# Substitutions in a nanobody designed against a ribonuclease 3-like protein

The target was the ribonuclease 3-like protein from Phaseolus angularis.

Target sequence: MEASVIEVERILSYGFIDRKLLEEALTHSSSTGVSYERLEFVGDHIIGLAISKHLFLAYPQLDPGQLSDLLDANVSKEKLARVVIHRGLHRFICQSFSSMLRDEIEQFEKVVTLEKYLVGIHGGSVGGPKVLSDIVESVAAAVYFDLGFDLEKFWEVRIKVSL

Starting nanobody, numbered sequentially along the chain: QVQLVESGGGLVQAGGSLRLSCAASGFTNRVWRMEWYRQAPGKEREGVANVVDDGHGTRYADSVKGRFTISRDNAKNTVYLQMNSLKPEDTAVYYCNVAAWVGESYSPEYWGQGTQVTVSA

This is the structural model for those sequences.
């Protein structure tokens, strides 16, 4: 866990004051201890708010339906799962003996890698295991809490990671 | 061989100031993160402040924000903690912690032995 925390901090370019937040965010429900589920719940809303604020300010001419379409495109489970694979974040999830989930992640990683070589193929719509998008949300919440609920600073970290 | 040497601790009256330093030596790669932790008697060790890579990414615990300032001197591979407006609640052993890049996915972490800070009422 300690080694995983340090590597994730490096990926994020963010040093946690309370590392327990990140440990919780990386803990799958199959493992012992407090899992990421509560952080994931909050993280979904934090990511949505941060992006909604950006879209509102960047596109003052768009109506609410158009803003909602852009939001949905930016926070899709498929996109978040691919960010996880590209950043290698999935290697640091704490999970206990789920060979089926391990196989699903492995197969999805192969799909995402193949997409890199097949530019113009609509592989971005293929779904991956739920845990991959969930971990983005839980990590986002951990960062937000560690920042003391500072959305401006959260957006700066989010941009560096390209979530 | 990696060595971390903390200094600057001591006894100070409430409202006073101390400057901690931690000199890191024996690294062949750049130290990408330098941190200060503290542990008061009977309490868990807690993060106080950290600085990453370029020195622009500083973080502070809420309890010290506005009173403490972390900085690093990359030429000397040294991290500092300027502690102002000290309170008795700041009494603890302060530990230096650094992480280095060794490989593609390996950032070993090193700890100092700690330096005592005691703030009298």
């Amino acid at each position: 866990m300690e080694a995983s925390v340090i590597e994730v901090e490096r990926i994020l370019s963010y040093g946690f004051i309370d590392r327990k937040l990140l440990e919780e965010a990386l803990t799958h429900s199959s493992s012992t201890g407090v899992s990421y589920e509560r952080l994931e719940f909050v993280g979904d809303h934090i990511i949505g708010l941060a992006i909604s604020k950006h879209l509102f300010l960047a596109y003052p001419q768009l109506d609410p339906g158009q803003l909602s379409d852009l939001l949905d495109a930016n926070v899709s489970k498929e996109k978040l799962a691919r960010v996880v694979i590209h950043r290698g974040l999935h290697r640091f999830i704490c999970q206990s003996f789920s060979s089926m989930l391990r196989d699903e992640i492995e197969q999805f990683e192969k799909v995402v890698t193949l997409e890199k070589y097949l530019v113009g193929i609509h592989g971005g719509s293929v779904g991956g295991p739920k845990v991959l998008s969930d971990i983005v949300e839980s990590v986002a919440a951990a960062v937000y809490f560690d920042l003391g609920f500072d959305l401006e600073k959260f957006w700066e970290v989010r941009i560096k990671v390209s979530l | 061989q990696v060595q971390l040497v903390e200094s600057g601790g001591g006894l100070v009256q409430a409202g006073g100031s101390l400057r901690l330093s931690c000199a890191a030596s024996g690294f062949t790669n750049r130290v990408w993160r330098m941190e200060w932790y503290r542990q008061a008697p009977g309490k868990e060790r807690e993060g106080v402040a950290n600085v990453v890579d370029d020195g622009h990414g500083t973080r502070y615990a809420d309890s010290v924000k506005g009173r403490f300032t972390i900085s690093r001197d990359n030429a000397k591979n040294t991290v500092y903690l300027q502690m102002n407006s000290l309170k008795p609640e700041d009494t603890a052993v302060y530990y230096c912690n650094v992480a280095a890049w060794v490989g593609e996915s390996y950032s070993p972490e090193y700890w100092g032995q700690g330096t005592q800070v005691t703030v009298s009422a």

All structures and binding outcomes here were predicted by computer, not measured.

Design 1. Introducing N to I at position 50 of the starting nanobody greatly loosened its predicted grip on the target. N50, in CDR2, had rested against G15 in a target loop and hydrogen bonded to its backbone. Isoleucine has no polar side-chain atoms to make that bond, which may explain why the model found no convincing way to dock the variant. The starting design remained the current lead.

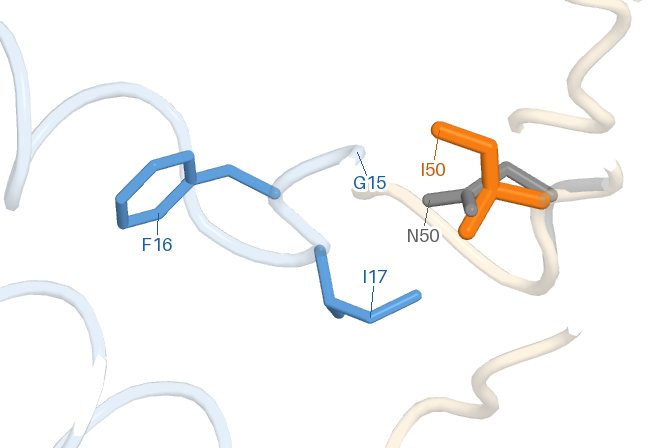
N to I at position 50, overlaid on the earlier pose near G15, F16 and I17, with the old side chain gray, the new one orange and target residues blue. The close-ups each come from a single predicted structure, whose polar contacts are dashed; the discussion ignores those that don't recur across predictions.

Design 2. With N to S at the same position, predicted binding came out far weaker than for the current lead, again without a reliable pose. Serine can hydrogen bond, but it is shorter than asparagine. Taken with the isoleucine result, this suggested that the backbone of the target's G15 called for both a polar group and enough reach. N50 stayed.

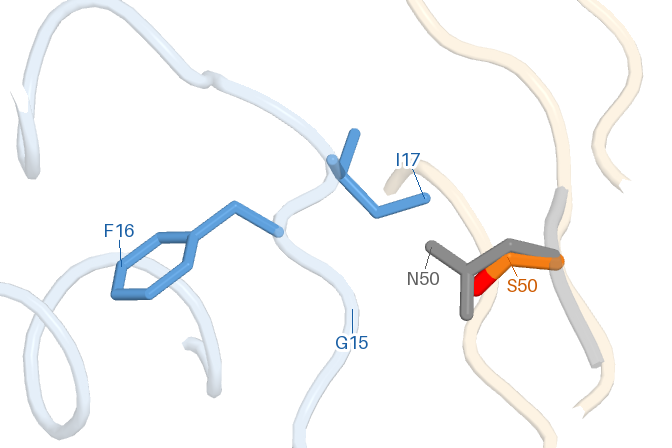
N to S at position 50, overlaid on the earlier pose beside target residues G15, F16 and I17.

Design 3. The expected effect on affinity of A to R at position 49 was strongly detrimental. This framework alanine had only grazed the target's I17, so there was little contact to lose, yet the variant could not be placed with confidence. A long, charged side chain may not have fitted where a methyl group had been, and the substitution was dropped.

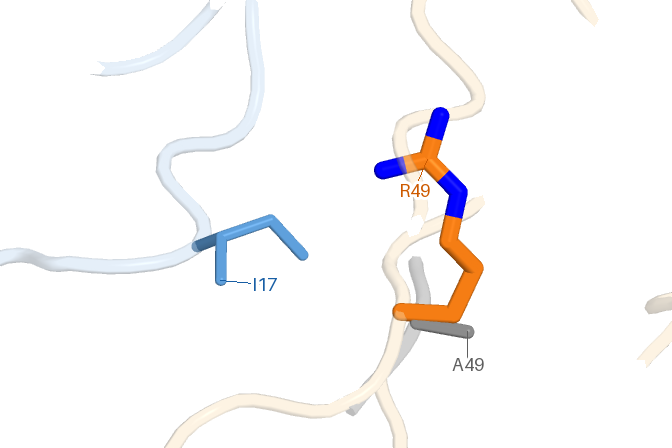
A to R at position 49, superimposed on the earlier pose with the target's I17.

Design 4. Changing S to Y at position 107 was predicted to strongly disfavor complex formation. S107, in CDR3, had hydrogen bonded to the target's helical residues E7 and R10, and its backbone had also bonded to E7. Tyrosine carries its hydroxyl at the far end of a large ring, probably a poor fit for such close-range bonds. No dependable pose emerged, and serine was kept.

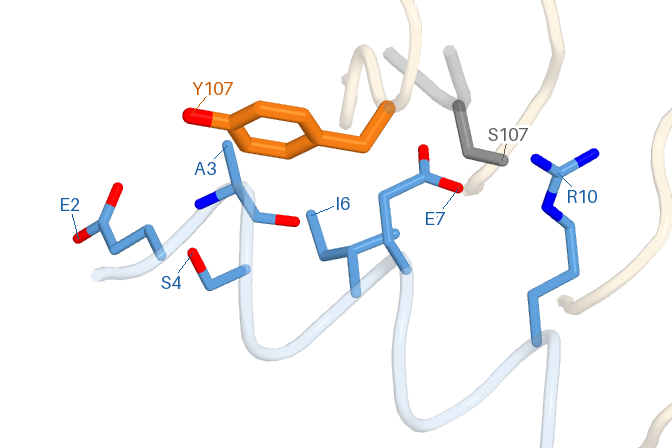
S to Y at position 107, overlaid on the earlier pose among target residues E2, A3, S4, I6, E7 and R10.

Design 5. Putting S to D at position 105 into the current lead improved its predicted grip. The CDR3 serine had made only glancing contact with the target's E7, R10 and R91. Aspartate formed a salt bridge with R91 and packed against F92. These gains apparently outweighed both the new negative charge near E7 and the loss of a hydrogen bond from the backbone of the binder's E104 to the target's R10. This design became the current lead.

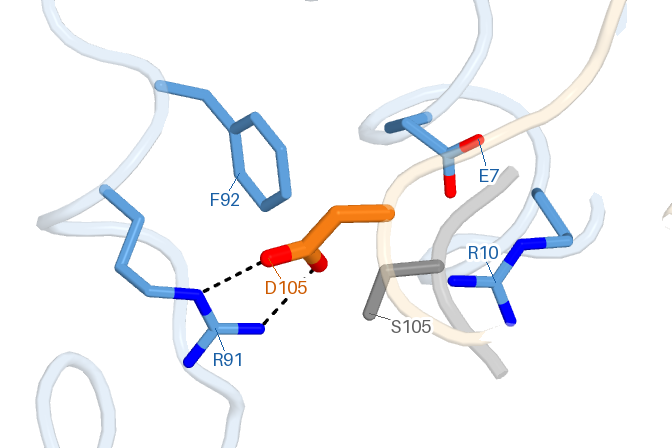
S to D at position 105, with target residues E7, R10, R91 and F92.

Design 6. With N to P at position 97, computed binding was far weaker than for the current lead, and the docking was uncertain. N97, at the base of CDR3, had scarcely met the target's R19, so its contacts did not explain the drop. Proline restricts the backbone and lacks an amide hydrogen, so it may have disturbed the footing of the loop. It was not carried forward.

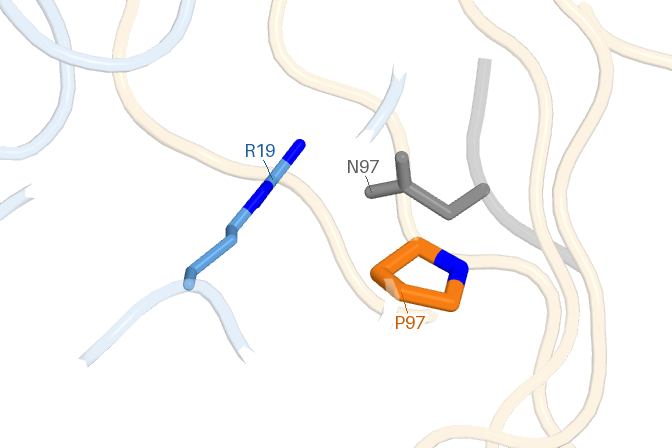
N to P at position 97, shown with the target's R19.

Design 7. For S to H at position 107, the predicted effect on affinity was severely detrimental. In the current lead, S107 held the target's E7 through both its backbone and its side chain. Histidine can hydrogen bond too, but its ring, like tyrosine's, may have been unable to reproduce that compact arrangement. The model gave no trustworthy complex, and the lead was unchanged.

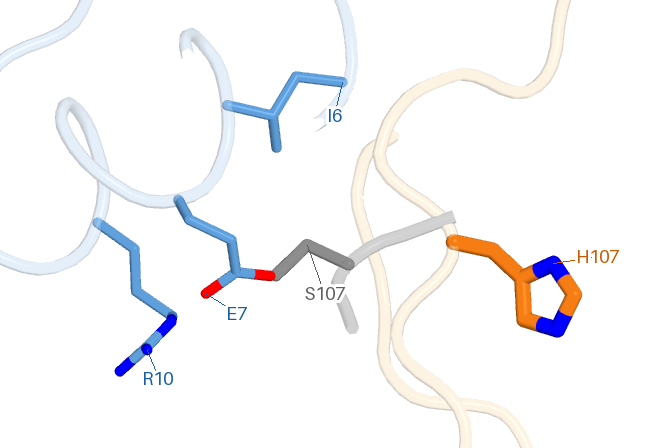
S to H at position 107, laid over the earlier pose near target residues I6, E7 and R10.

Design 8. Substituting S to P at position 107 was expected to weigh heavily against complex formation. Proline has neither a hydroxyl nor a backbone NH, the two groups with which serine could donate hydrogen bonds to the target's E7. Their removal was a plausible reason that no credible binding mode appeared. The current lead kept its serine.

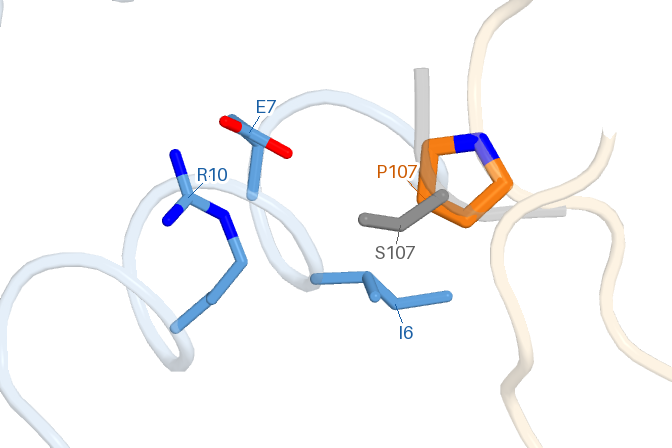
S to P at position 107, with target residues I6, E7 and R10.

Design 9. Grafting S to T at position 107 onto the current lead sharply loosened its modelled hold on the target. Threonine keeps the hydroxyl and adds only a methyl group, so in principle it could have made the same bonds to the target's E7. With no reliable pose to inspect, the cause was unclear, though the position seemed sensitive even to small changes in shape. The substitution was set aside.

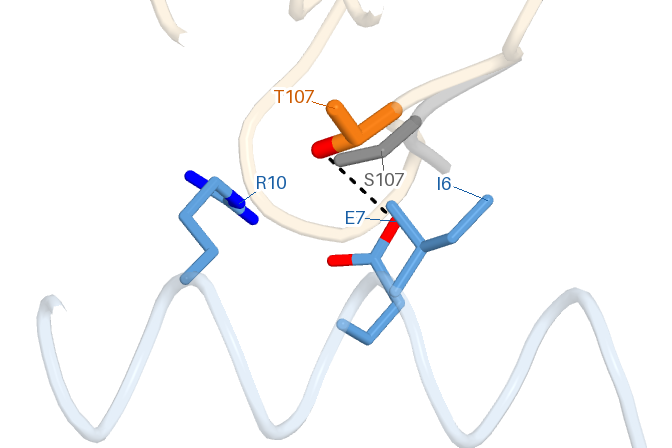
S to T at position 107, beside target residues I6, E7 and R10.

Design 10. With W to Q at position 101, predicted binding came out stronger than for the current lead. The CDR3 tryptophan had packed against the target's R10, and glutamine did the same, so the contacts did not account for the gain. A smaller, flexible, polar side chain may simply have sat more comfortably beside the charged arginine. This became the current lead, carrying Q101 along with D105.

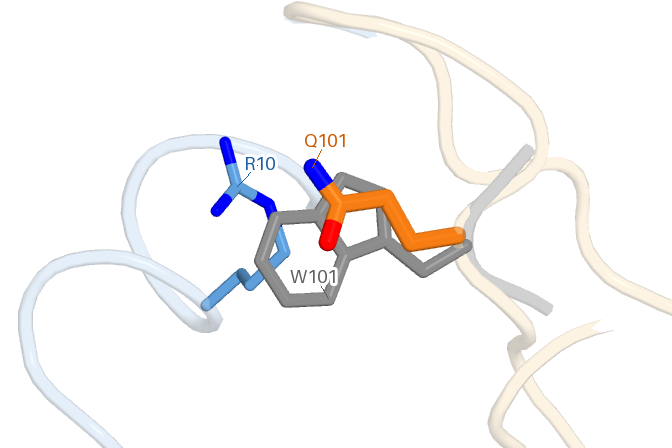
W to Q at position 101, next to the target's R10.

Design 11. The computed effect on affinity of V to Q at position 52 was strongly detrimental. V52, in CDR2, had lightly brushed S13 and G15 in the target loop. Glutamine is longer and more polar, and it may have crowded that loop or the neighboring CDR2 residues, although the variant yielded no firm pose to confirm this. Valine was retained.

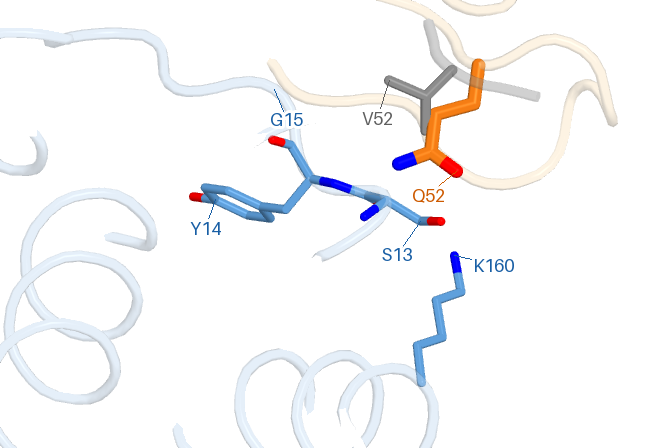
V to Q at position 52, overlaid on the earlier pose with target residues S13, Y14, G15 and K160.

Design 12. Changing V to I at position 48 likely left complex formation about where it was. Both side chains at this framework position made only marginal contact with the target's I17. Adding one carbon to a hydrophobic residue on the fringe of the site brought no new interaction, and the current lead continued with V48.

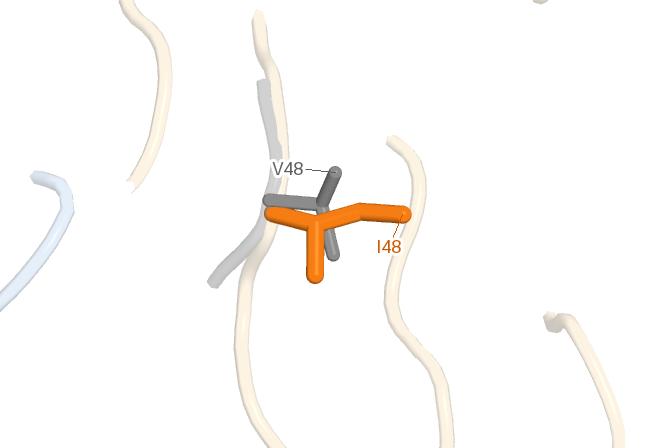
V to I at position 48, with no target residue near enough to be drawn.

Design 13. Bringing D to E at position 105 into the current lead loosened its predicted grip. Glutamate kept the negative charge but lost both the salt bridge to the target's R91 and the packing on F92, leaving only a faint contact with E7. Charge alone was evidently not enough, and the extra methylene probably carried the carboxylate out of position. D105 stayed.

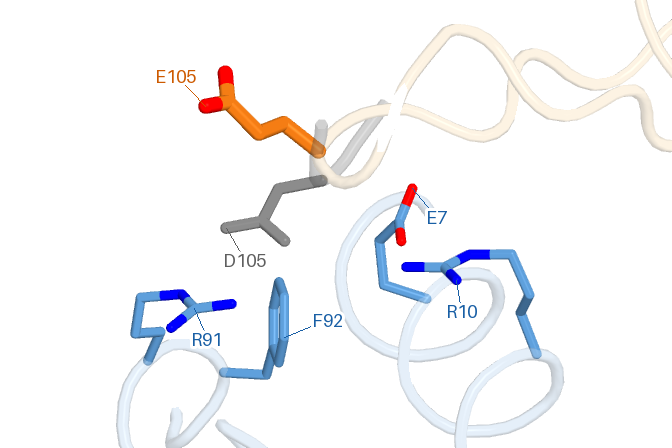
D to E at position 105, with target residues E7, R10, R91 and F92.

Design 14. With G to L at position 47, binding was predicted to be stronger than for the current lead. The framework glycine had hardly reached the target's I17, whereas leucine packed against it, a natural pairing of hydrophobic side chains. The wider interface shifted too. The binder's N50 gained a hydrogen bond to the backbone of the target's F16, its E104 gained a salt bridge to R91, and its E35 no longer sat close to the like-charged E9. In exchange, the binder lost the backbone hydrogen bond from Y106 to E7 and the salt bridge from E109 to R19. The benefit may have come from both the new packing and this resettling, and the design became the current lead.

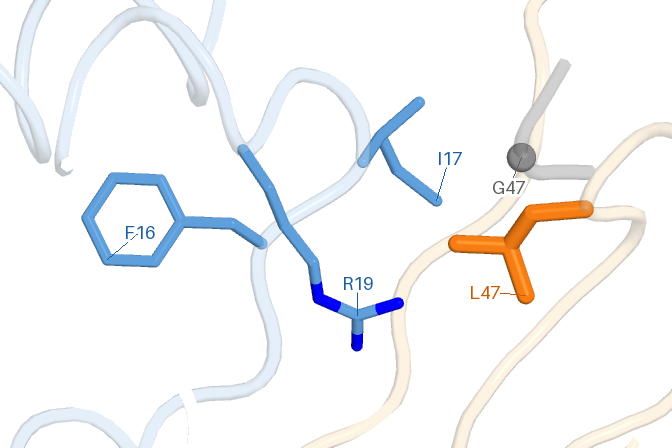
G to L at position 47, with target residues F16, I17 and R19.

Design 15. The predicted effect on affinity of S to T at position 107, now on the lead containing Q101 and L47, was detrimental. The drop was milder than before, and this time there was a pose to examine. Threonine preserved both kinds of hydrogen bond to the target's E7 and packed against I6, while the binder's Y106 regained its backbone bond to E7. However, the binder's W32, in CDR1, lost its own packing on I6. The extra methyl group may have displaced a more useful contact, so serine remained.

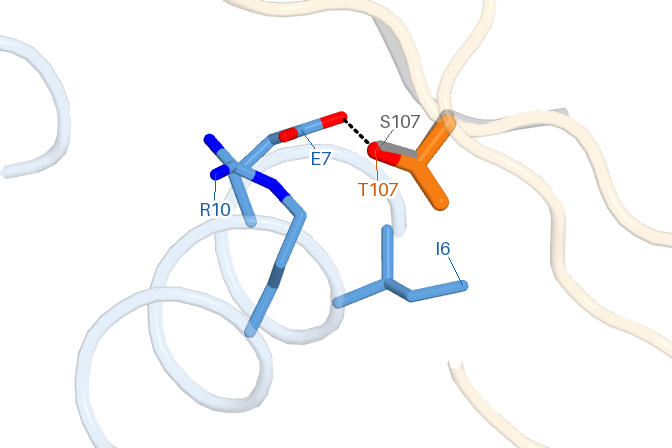
S to T at position 107, shown with target residues I6, E7 and R10.

Design 16. Substituting D to L at position 105 was computed to strongly disfavor complex formation, and it left no convincing docked structure. Leucine is similar in shape to aspartate and might have suited the target's F92, but it could not form the salt bridge to R91. Together with the serine and glutamate versions, this pointed to a need for negative charge on a short side chain. The lead kept D105.

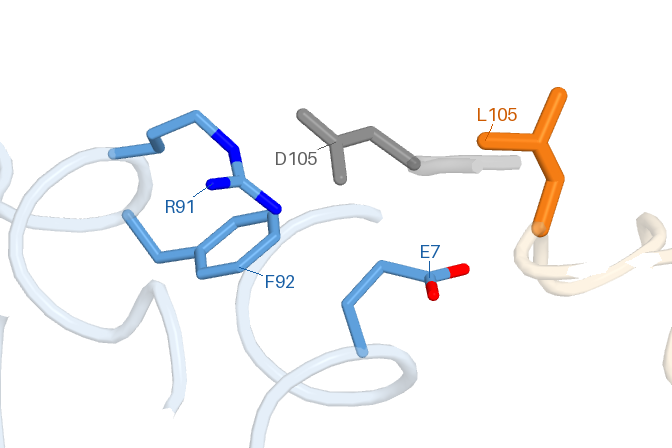
D to L at position 105, superimposed on the earlier pose near target residues E7, R91 and F92.

Design 17. Introducing S to G at position 107 greatly weakened the current lead's predicted hold, and the model could not settle on a pose. Glycine removed the hydroxyl that had bonded to the target's E7 and probably made the loop more flexible. Since larger replacements had also fared poorly, serine seemed to offer a useful combination of small size and hydrogen bonding, and it was kept.

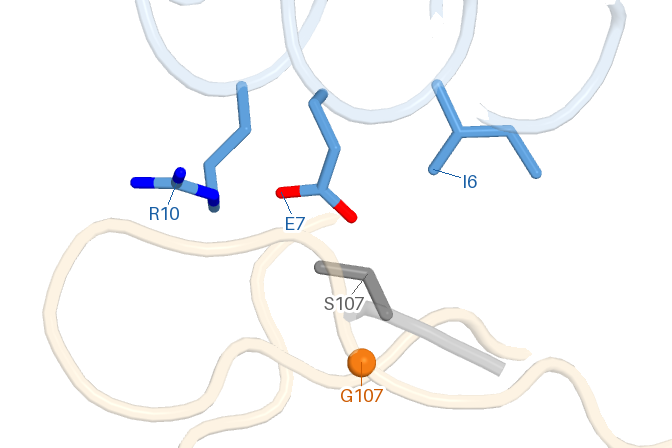
S to G at position 107, overlaid on the earlier pose with target residues I6, E7 and R10.

The best design overall was design 14, which combined S to D at position 105, W to Q at position 101 and G to L at position 47. It was predicted to bind far better than the starting nanobody, with a confidently modelled interface.

Final sequence: QVQLVESGGGLVQAGGSLRLSCAASGFTNRVWRMEWYRQAPGKERELVANVVDDGHGTRYADSVKGRFTISRDNAKNTVYLQMNSLKPEDTAVYYCNVAAQVGEDYSPEYWGQGTQVTVSA

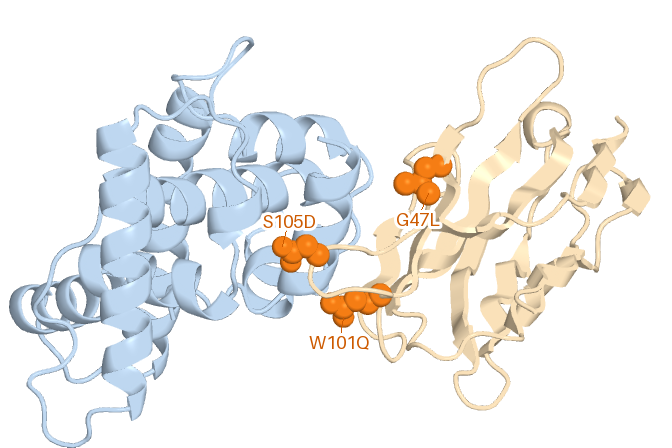
The whole final complex, with the target pale blue, the binder pale orange and the side chains that differ from the start as orange spheres.

On the target's helices, the predictions favored small, precisely placed polar side chains from CDR3: serine at binder position 107 to hydrogen bond with E7, and aspartate at 105 to pair with R91 and rest on F92. Glutamine was preferred to tryptophan at 101, against R10. Along the target loop from S13 to I17, they favored asparagine at binder position 50 to bond with the backbone, compact valine at 52 against S13, and hydrophobic leucine at 47 against I17.

Other binder residues supported the final model, though they were never varied. W32 packed on the target's I6, E9 and R10, and E109 on I6. R33 formed a salt bridge with E9, E104 with R91, and E35 with R19, which also took a hydrogen bond from Y37. D53 bonded to S13, while R59 bonded to Y14, paired with D146 and lay against I17 and L147.

The predictions argued against every replacement tried for the binder's N50 and S107, against lengthening or neutralizing the acid at 105, and against proline at 97. They also disfavored arginine at 49 and glutamine at 52, where small residues with little target contact proved costly to enlarge.